Researcher: A tryptophan lies at the centre of a long helical site on our target, a fungal N-terminal domain-containing protein from Aspergillaceae.

The target sequence is: MLQDRNFRLTMIDYNLKIEHAIERFAAAIEDALKDVQKGKEAIGVLWRYLKQSAEEYGPLSSNLLAIYKAMLANTEGWNVAFSNLRRQGVALQSALSQLCLAITELQRRVGIASRKEAVSTRLTIFHFYLALS

The starting two-helix minibinder is: MEKKIIKELIDVYAFVFDYLQKILKNIKDDLEDSDIDSEKIKETIDFIKRRSKDTLRFIKKFGKS

Predicted structure:
Amino acid sequence: MLQDRNFRLTMIDYNLKIEHAIERFAAAIEDALKDVQKGKEAIGVLWRYLKQSAEEYGPLSSNLLAIYKAMLANTEGWNVAFSNLRRQGVALQSALSQLCLAITELQRRVGIASRKEAVSTRLTIFHFYLALS
Amino acid sequence: MEKKIIKELIDVYAFVFDYLQKILKNIKDDLEDSDIDSEKIKETIDFIKRRSKDTLRFIKKFGKS
Repeated sequence: MLQDRNFRLTMIDYNLKIEHAIERFAAAIEDALKDVQKGKEAIGVLWRYLKQSAEEYGPLSSNLLAIYKAMLANTEGWNVAFSNLRRQGVALQSALSQLCLAITELQRRVGIASRKEAVSTRLTIFHFYLALS
Repeated sequence: MEKKIIKELIDVYAFVFDYLQKILKNIKDDLEDSDIDSEKIKETIDFIKRRSKDTLRFIKKFGKS
């Protein structure tokens, strides 16, 4: 089976697809975290604008005070929500890193036990792919 | 004068909201393309949309007077 050219070519292709899936997950999470940071920066700019605008205008009517309070409250709500998104993205990065370490450790243990077979490397990659699905 | 300030606040707030909506769409699309389970992220995005629309509707009510 492992000597069959068609089987070996199939296993090589499968390993490449797993490797690409890992790279794709890492890149998507990193891009998402960059976008979260852009959002948090814009929220901060709006917060400062609203604070400065309210101070510059001086004593506020009851209508303006209600408007500033509503905008500031929602802006803080945005800040909390984007902080939650950041935490979720970081948790996904940590989970992916731990999975990669677990696969590396499994490969080390198989390498110590036997040096005749490289099949265990392909099984390790397969389990990683199944864990992400 | 007050009416002018309210119009400015609505315009700035709406601009930032539209910018954040674009960011949230990019996050959602990127994660879905990678087949990442994002149910909690979807819930957070939906919360932002609902609350922001309600706040904007409230503020516009003052802008009419």

Modeller: The structures and effects we discuss come from a computational model, so they are plausible but unconfirmed by measurement. Each round is compared with the parent, the best design so far.

Researcher: What does L24Q do in the binder's first helix?

Modeller: Predicted affinity is far lower. Leucine rests against target F82, whereas the glutamine variant has no reliable bound arrangement. A polar amide probably suits that aromatic surface poorly.

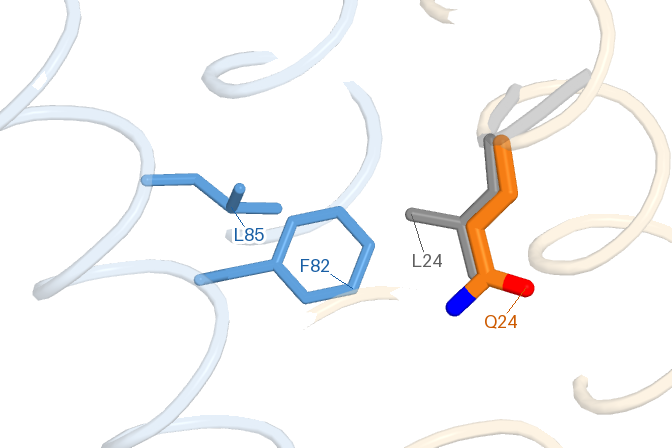
L24Q is shown with the old side chain in gray, the new in orange, and target F82 and L85 in blue. In every panel, a dashed line is a polar contact in that particular model; some don't hold up in repeat predictions, and the text doesn't count them.

Researcher: And S34Y, at the end of that helix?

Modeller: Predicted affinity is about the same, so the parent stays. Serine grazes target R24, F25 and A28, and tyrosine packs against all three. Binder I41 loses its contacts with target Q88, which may offset the gain.

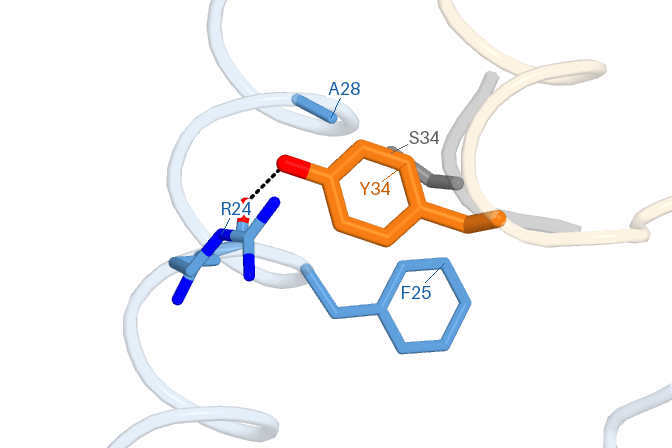
S34Y is shown with target R24, F25 and A28.

Researcher: What about I23T, in the first helix?

Modeller: It lowers predicted affinity. Isoleucine lies against target D35 and K38, while the threonine variant cannot be placed with confidence. Even charged residues have nonpolar carbons, which isoleucine may cover better.

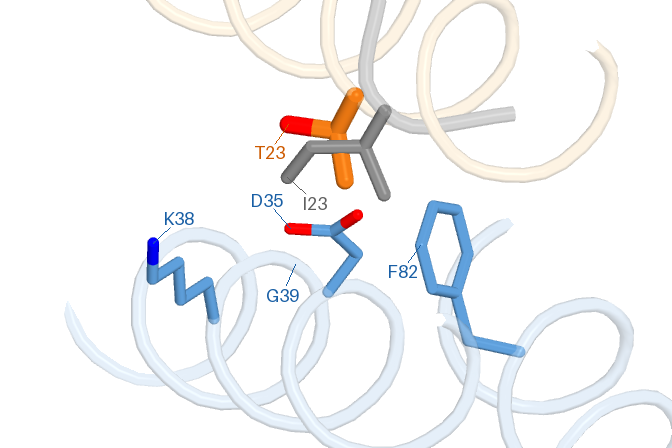
I23T appears with target D35, K38, G39 and F82.

Researcher: Suppose that helix takes I6L and Y19W together?

Modeller: Predicted affinity is much lower. In the parent, I6 meets target I67 and Y19 meets target A42. The variant's placement is uncertain, and either the altered branching or the larger ring could be responsible.

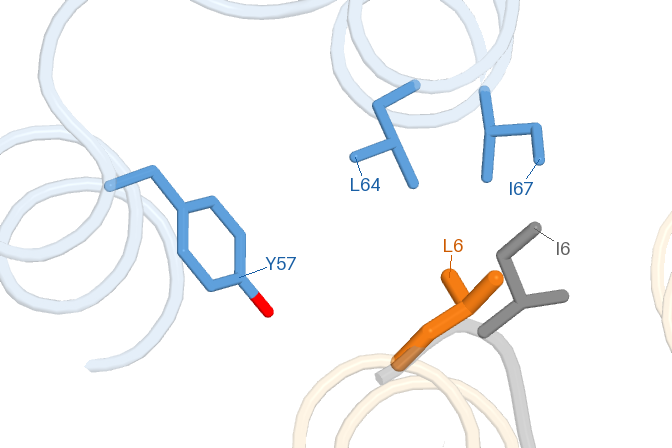
I6L is drawn with target Y57, L64 and I67.

Researcher: How about D30Y and T55N, one in each helix?

Modeller: The pair leaves predicted affinity essentially unchanged and is not kept. Tyrosine replaces a negative charge near target D31 and D35, packing against D31 and A32 and hydrogen bonding to D35. Asparagine still touches target N74 but trades packing against A70 for a hydrogen bond to its backbone. The effects could be small or could cancel.

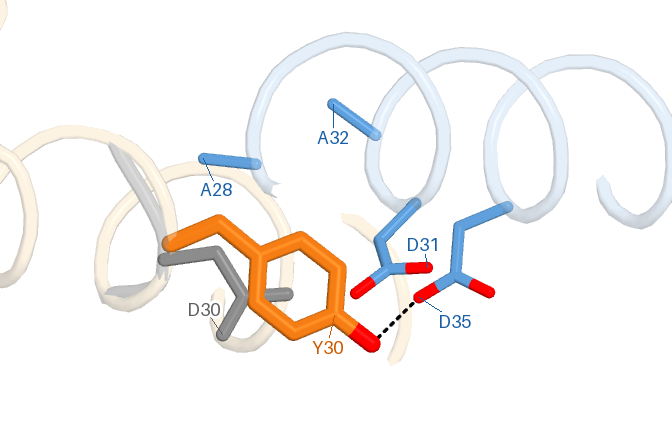
D30Y is shown with target A28, D31, A32 and D35.

Researcher: And I48L with R51F, in the second helix?

Modeller: Predicted affinity comes out lower. Binder residue 48 shifts from target A81 and F82 to G77, W78 and A81. Arginine only skims target A73 and N74, whereas phenylalanine rests on N74. This round cannot separate the two substitutions.

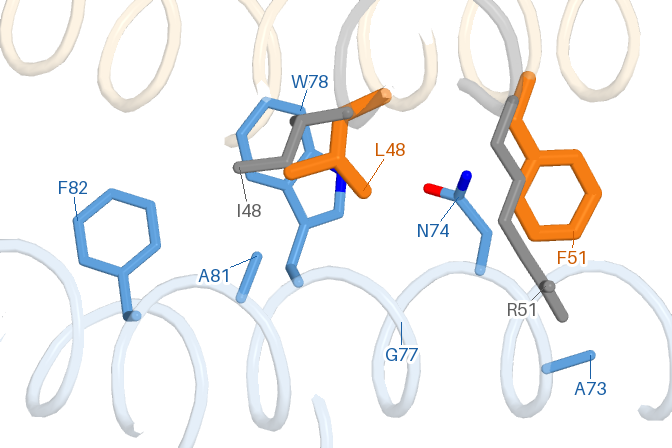
I48L and R51F appear with target A73, N74, G77, W78, A81 and F82.

Researcher: What about I48T with F62R, in the same helix?

Modeller: Predicted affinity is higher, and both enter the parent. Threonine keeps target A81 and exchanges F82 for W78. Arginine retains phenylalanine's contacts with target N63 and I67, adds A66 and hydrogen bonds to N63. Its long stem and polar tip may suit that mixed surface, but neither substitution can be credited alone.

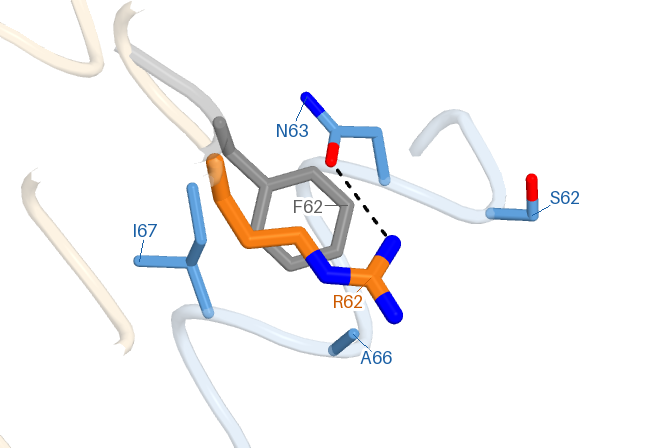
F62R is drawn with target S62, N63, A66 and I67.

Researcher: What do L31K and D33E do, late in the first helix?

Modeller: They make predicted affinity far lower. Leucine covers target A28, while lysine finds no lasting partner, and binder I41 loses its packing against target Q88. Either acid at binder position 33 merely brushes target R24. Lost hydrophobic packing is a plausible cause, though L31K is not isolated.

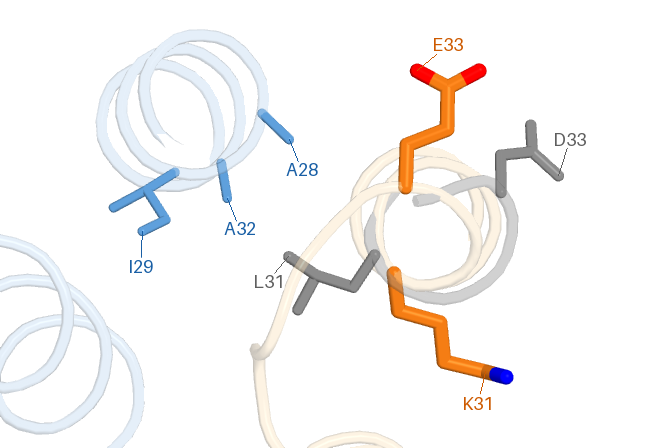
L31K and D33E are shown with target A28, I29 and A32.

Researcher: And D37N, in the connecting loop?

Modeller: Predicted affinity hardly moves, and the parent stands. Aspartate has no stable target contact and asparagine only grazes target L132, so this charge seems to matter little.

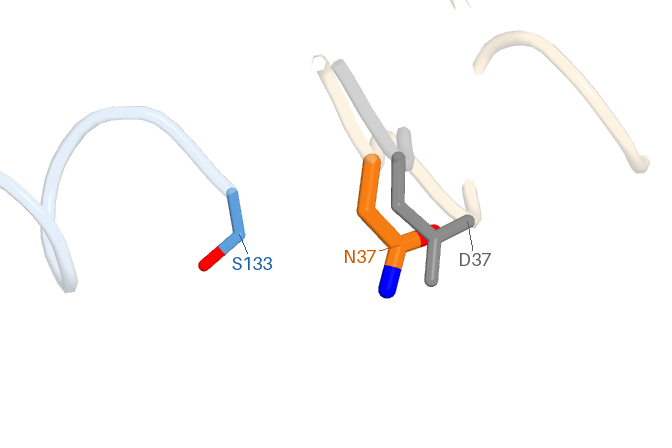
D37N appears with target S133.

Researcher: What about S65K, at the binder's C-terminus?

Modeller: Predicted affinity is higher, and the lysine is carried forward. Serine brushes target N63, but lysine has no persistent contact, so its own contacts do not explain the result. Elsewhere, binder L31 gains target A32, and binder R62 adds a backbone hydrogen bond with target N63.

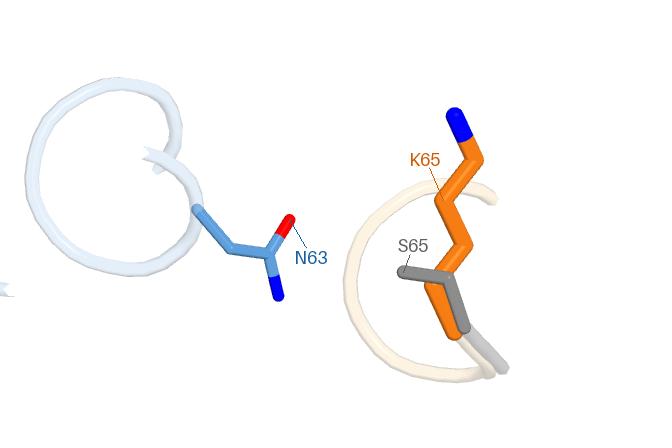
S65K is shown with target N63.

Researcher: Back in the second helix, how does T48L fare?

Modeller: It gives lower predicted affinity. Threonine sits against target A81, which leucine leaves for W78 and F82, while several other contacts rearrange. Both variants with leucine here fall behind, suggesting that a side chain branched close to the backbone fits better.

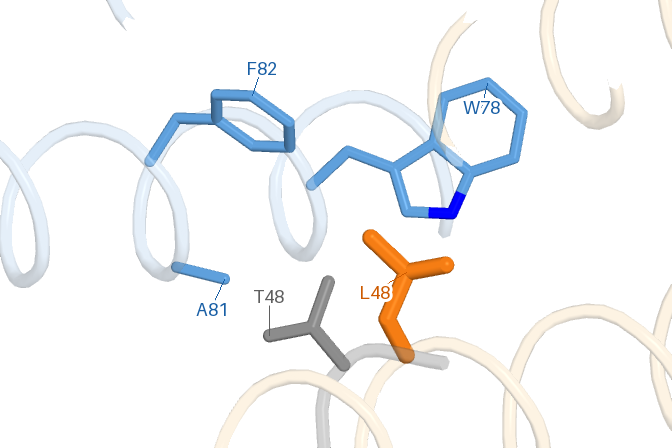
T48L is drawn with target W78, A81 and F82.

Researcher: And L20V, midway along the first helix?

Modeller: Predicted affinity is higher, making this the new parent. Leucine touches target G39, I43, W78 and F82, while valine keeps only the two aromatics. The shorter side chain may let the helices settle together more comfortably, though the contacts alone do not show why.

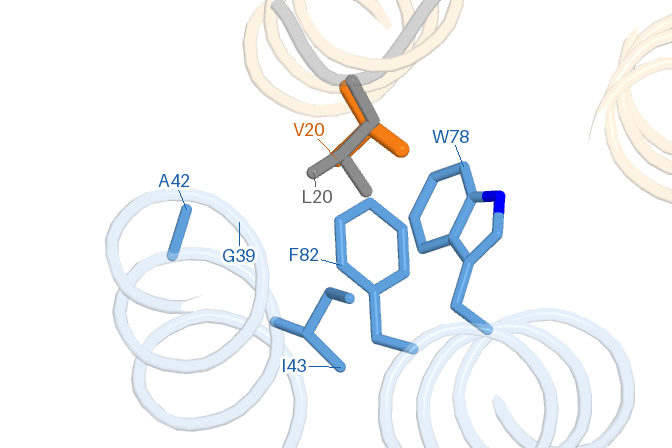
L20V appears with target G39, A42, I43, W78 and F82.

Researcher: One turn along, what does L24F do?

Modeller: Predicted affinity is lower. Phenylalanine keeps leucine's contact with target F82 and adds L85, but binder S52 loses its hydrogen bonds to target N74 and W78. Taken with L24Q, this suggests the position needs a nonpolar side chain of moderate size.

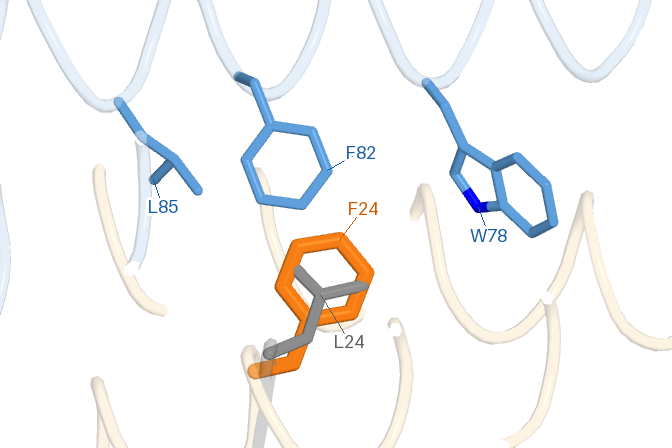
L24F is shown with target W78, F82 and L85.

Researcher: What about R62K, late in the second helix?

Modeller: There is no real change in predicted affinity, so arginine stays. Lysine keeps the backbone hydrogen bond with target N63 and the packing against I67. It loses the other N63 bond and the A66 contact, which therefore look dispensable.

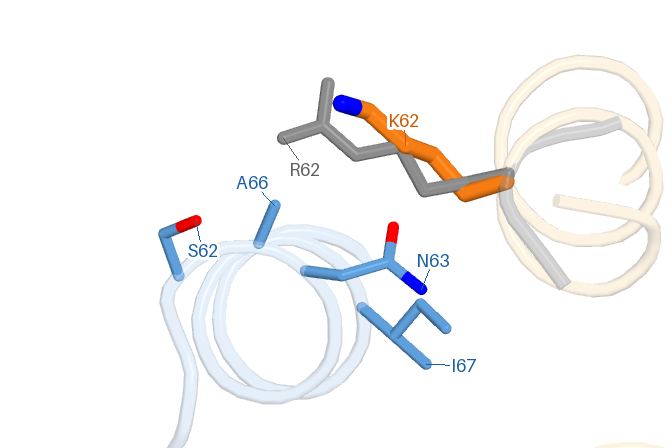
R62K is drawn with target S62, N63, A66 and I67.

Researcher: And R51L, in the middle of that helix?

Modeller: Predicted affinity is much lower. In this parent, arginine lies against target G77 and hydrogen bonds to its backbone, whereas leucine scarcely reaches N74 and G77. Glycine leaves the backbone accessible, which probably rewards a long hydrogen bond donor.

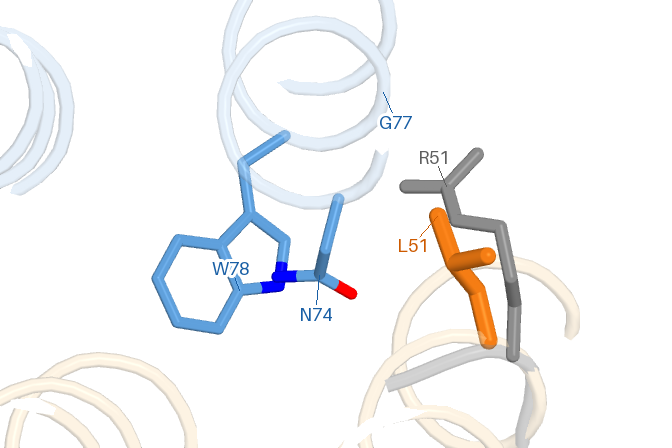
R51L appears with target N74, G77 and W78.

Researcher: How does R62L compare with the parent?

Modeller: Predicted affinity is about level, and the parent is retained. Leucine preserves the packing against target A66 and I67 and the backbone bond with N63, losing only the side-chain bond. Positive charge appears unnecessary here.

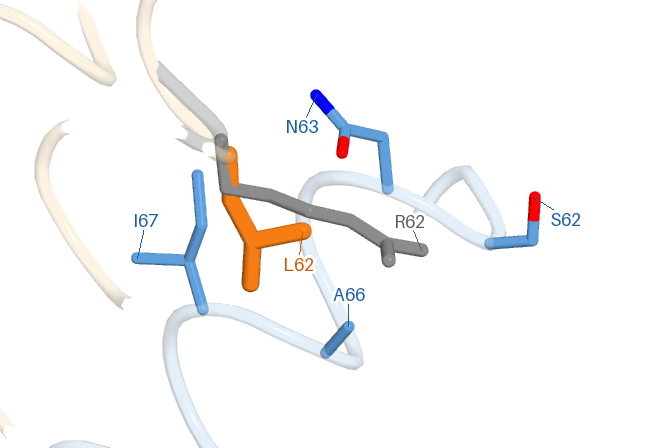
R62L is shown with target S62, N63, A66 and I67.

Researcher: What about I27R, in the first helix?

Modeller: Far lower predicted affinity results. Isoleucine packs against target D35 and V36. Arginine contacts target A32 and forms a salt bridge with D35, but gives up V36, and binder V20 loses target W78. The charge pair apparently cannot repay the disturbed hydrophobic packing.

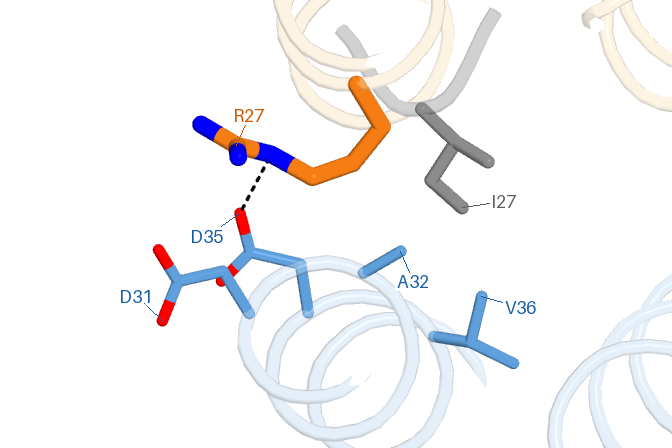
I27R is drawn with target D31, A32, D35 and V36.

Researcher: Which design is best overall?

Modeller: The one carrying L20V, I48T, F62R and S65K. Its predicted affinity is far higher than the starting design's, and its interface is modelled with confidence.

Its sequence is: MEKKIIKELIDVYAFVFDYVQKILKNIKDDLEDSDIDSEKIKETIDFTKRRSKDTLRFIKKRGKK

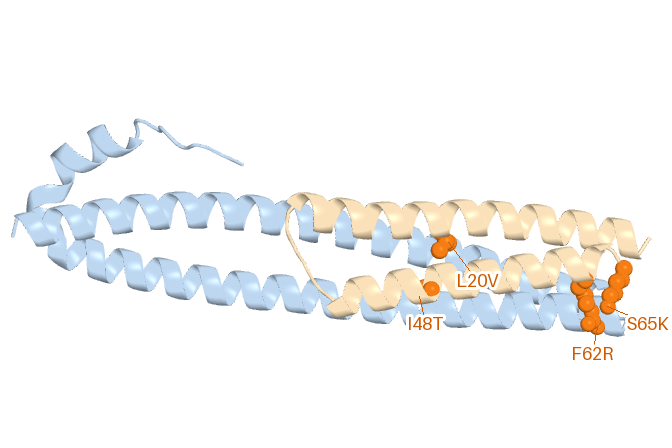
The final complex shows the target in pale blue and the binder in pale orange, with side chains that differ from the start as orange spheres.

Researcher: So what does this target want from a binder?

Modeller: The predictions favor a closely fitted nonpolar face on the first helix: compact V20 against target W78 and F82, medium-sized L24 against F82, and aliphatic I23, I27 and probably L31 along the target helix from A28 to K38. Binder L9, Y13 and F17 extend that face, though no round varies them.

On the second helix, they favor threonine over leucine at 48, beside target A81, and arginine at 51 to reach the backbone of target G77. Binder S52 supplies modelled hydrogen bonds to target N74 and W78. Position 62 accepts arginine, lysine or leucine, and lysine is preferred to serine at 65 for unclear reasons.

They disfavor polar or charged replacements at binder positions 23, 24 and 27, and aromatic bulk at 24. An added contact or salt bridge is not expected to help if it disturbs the surrounding fit.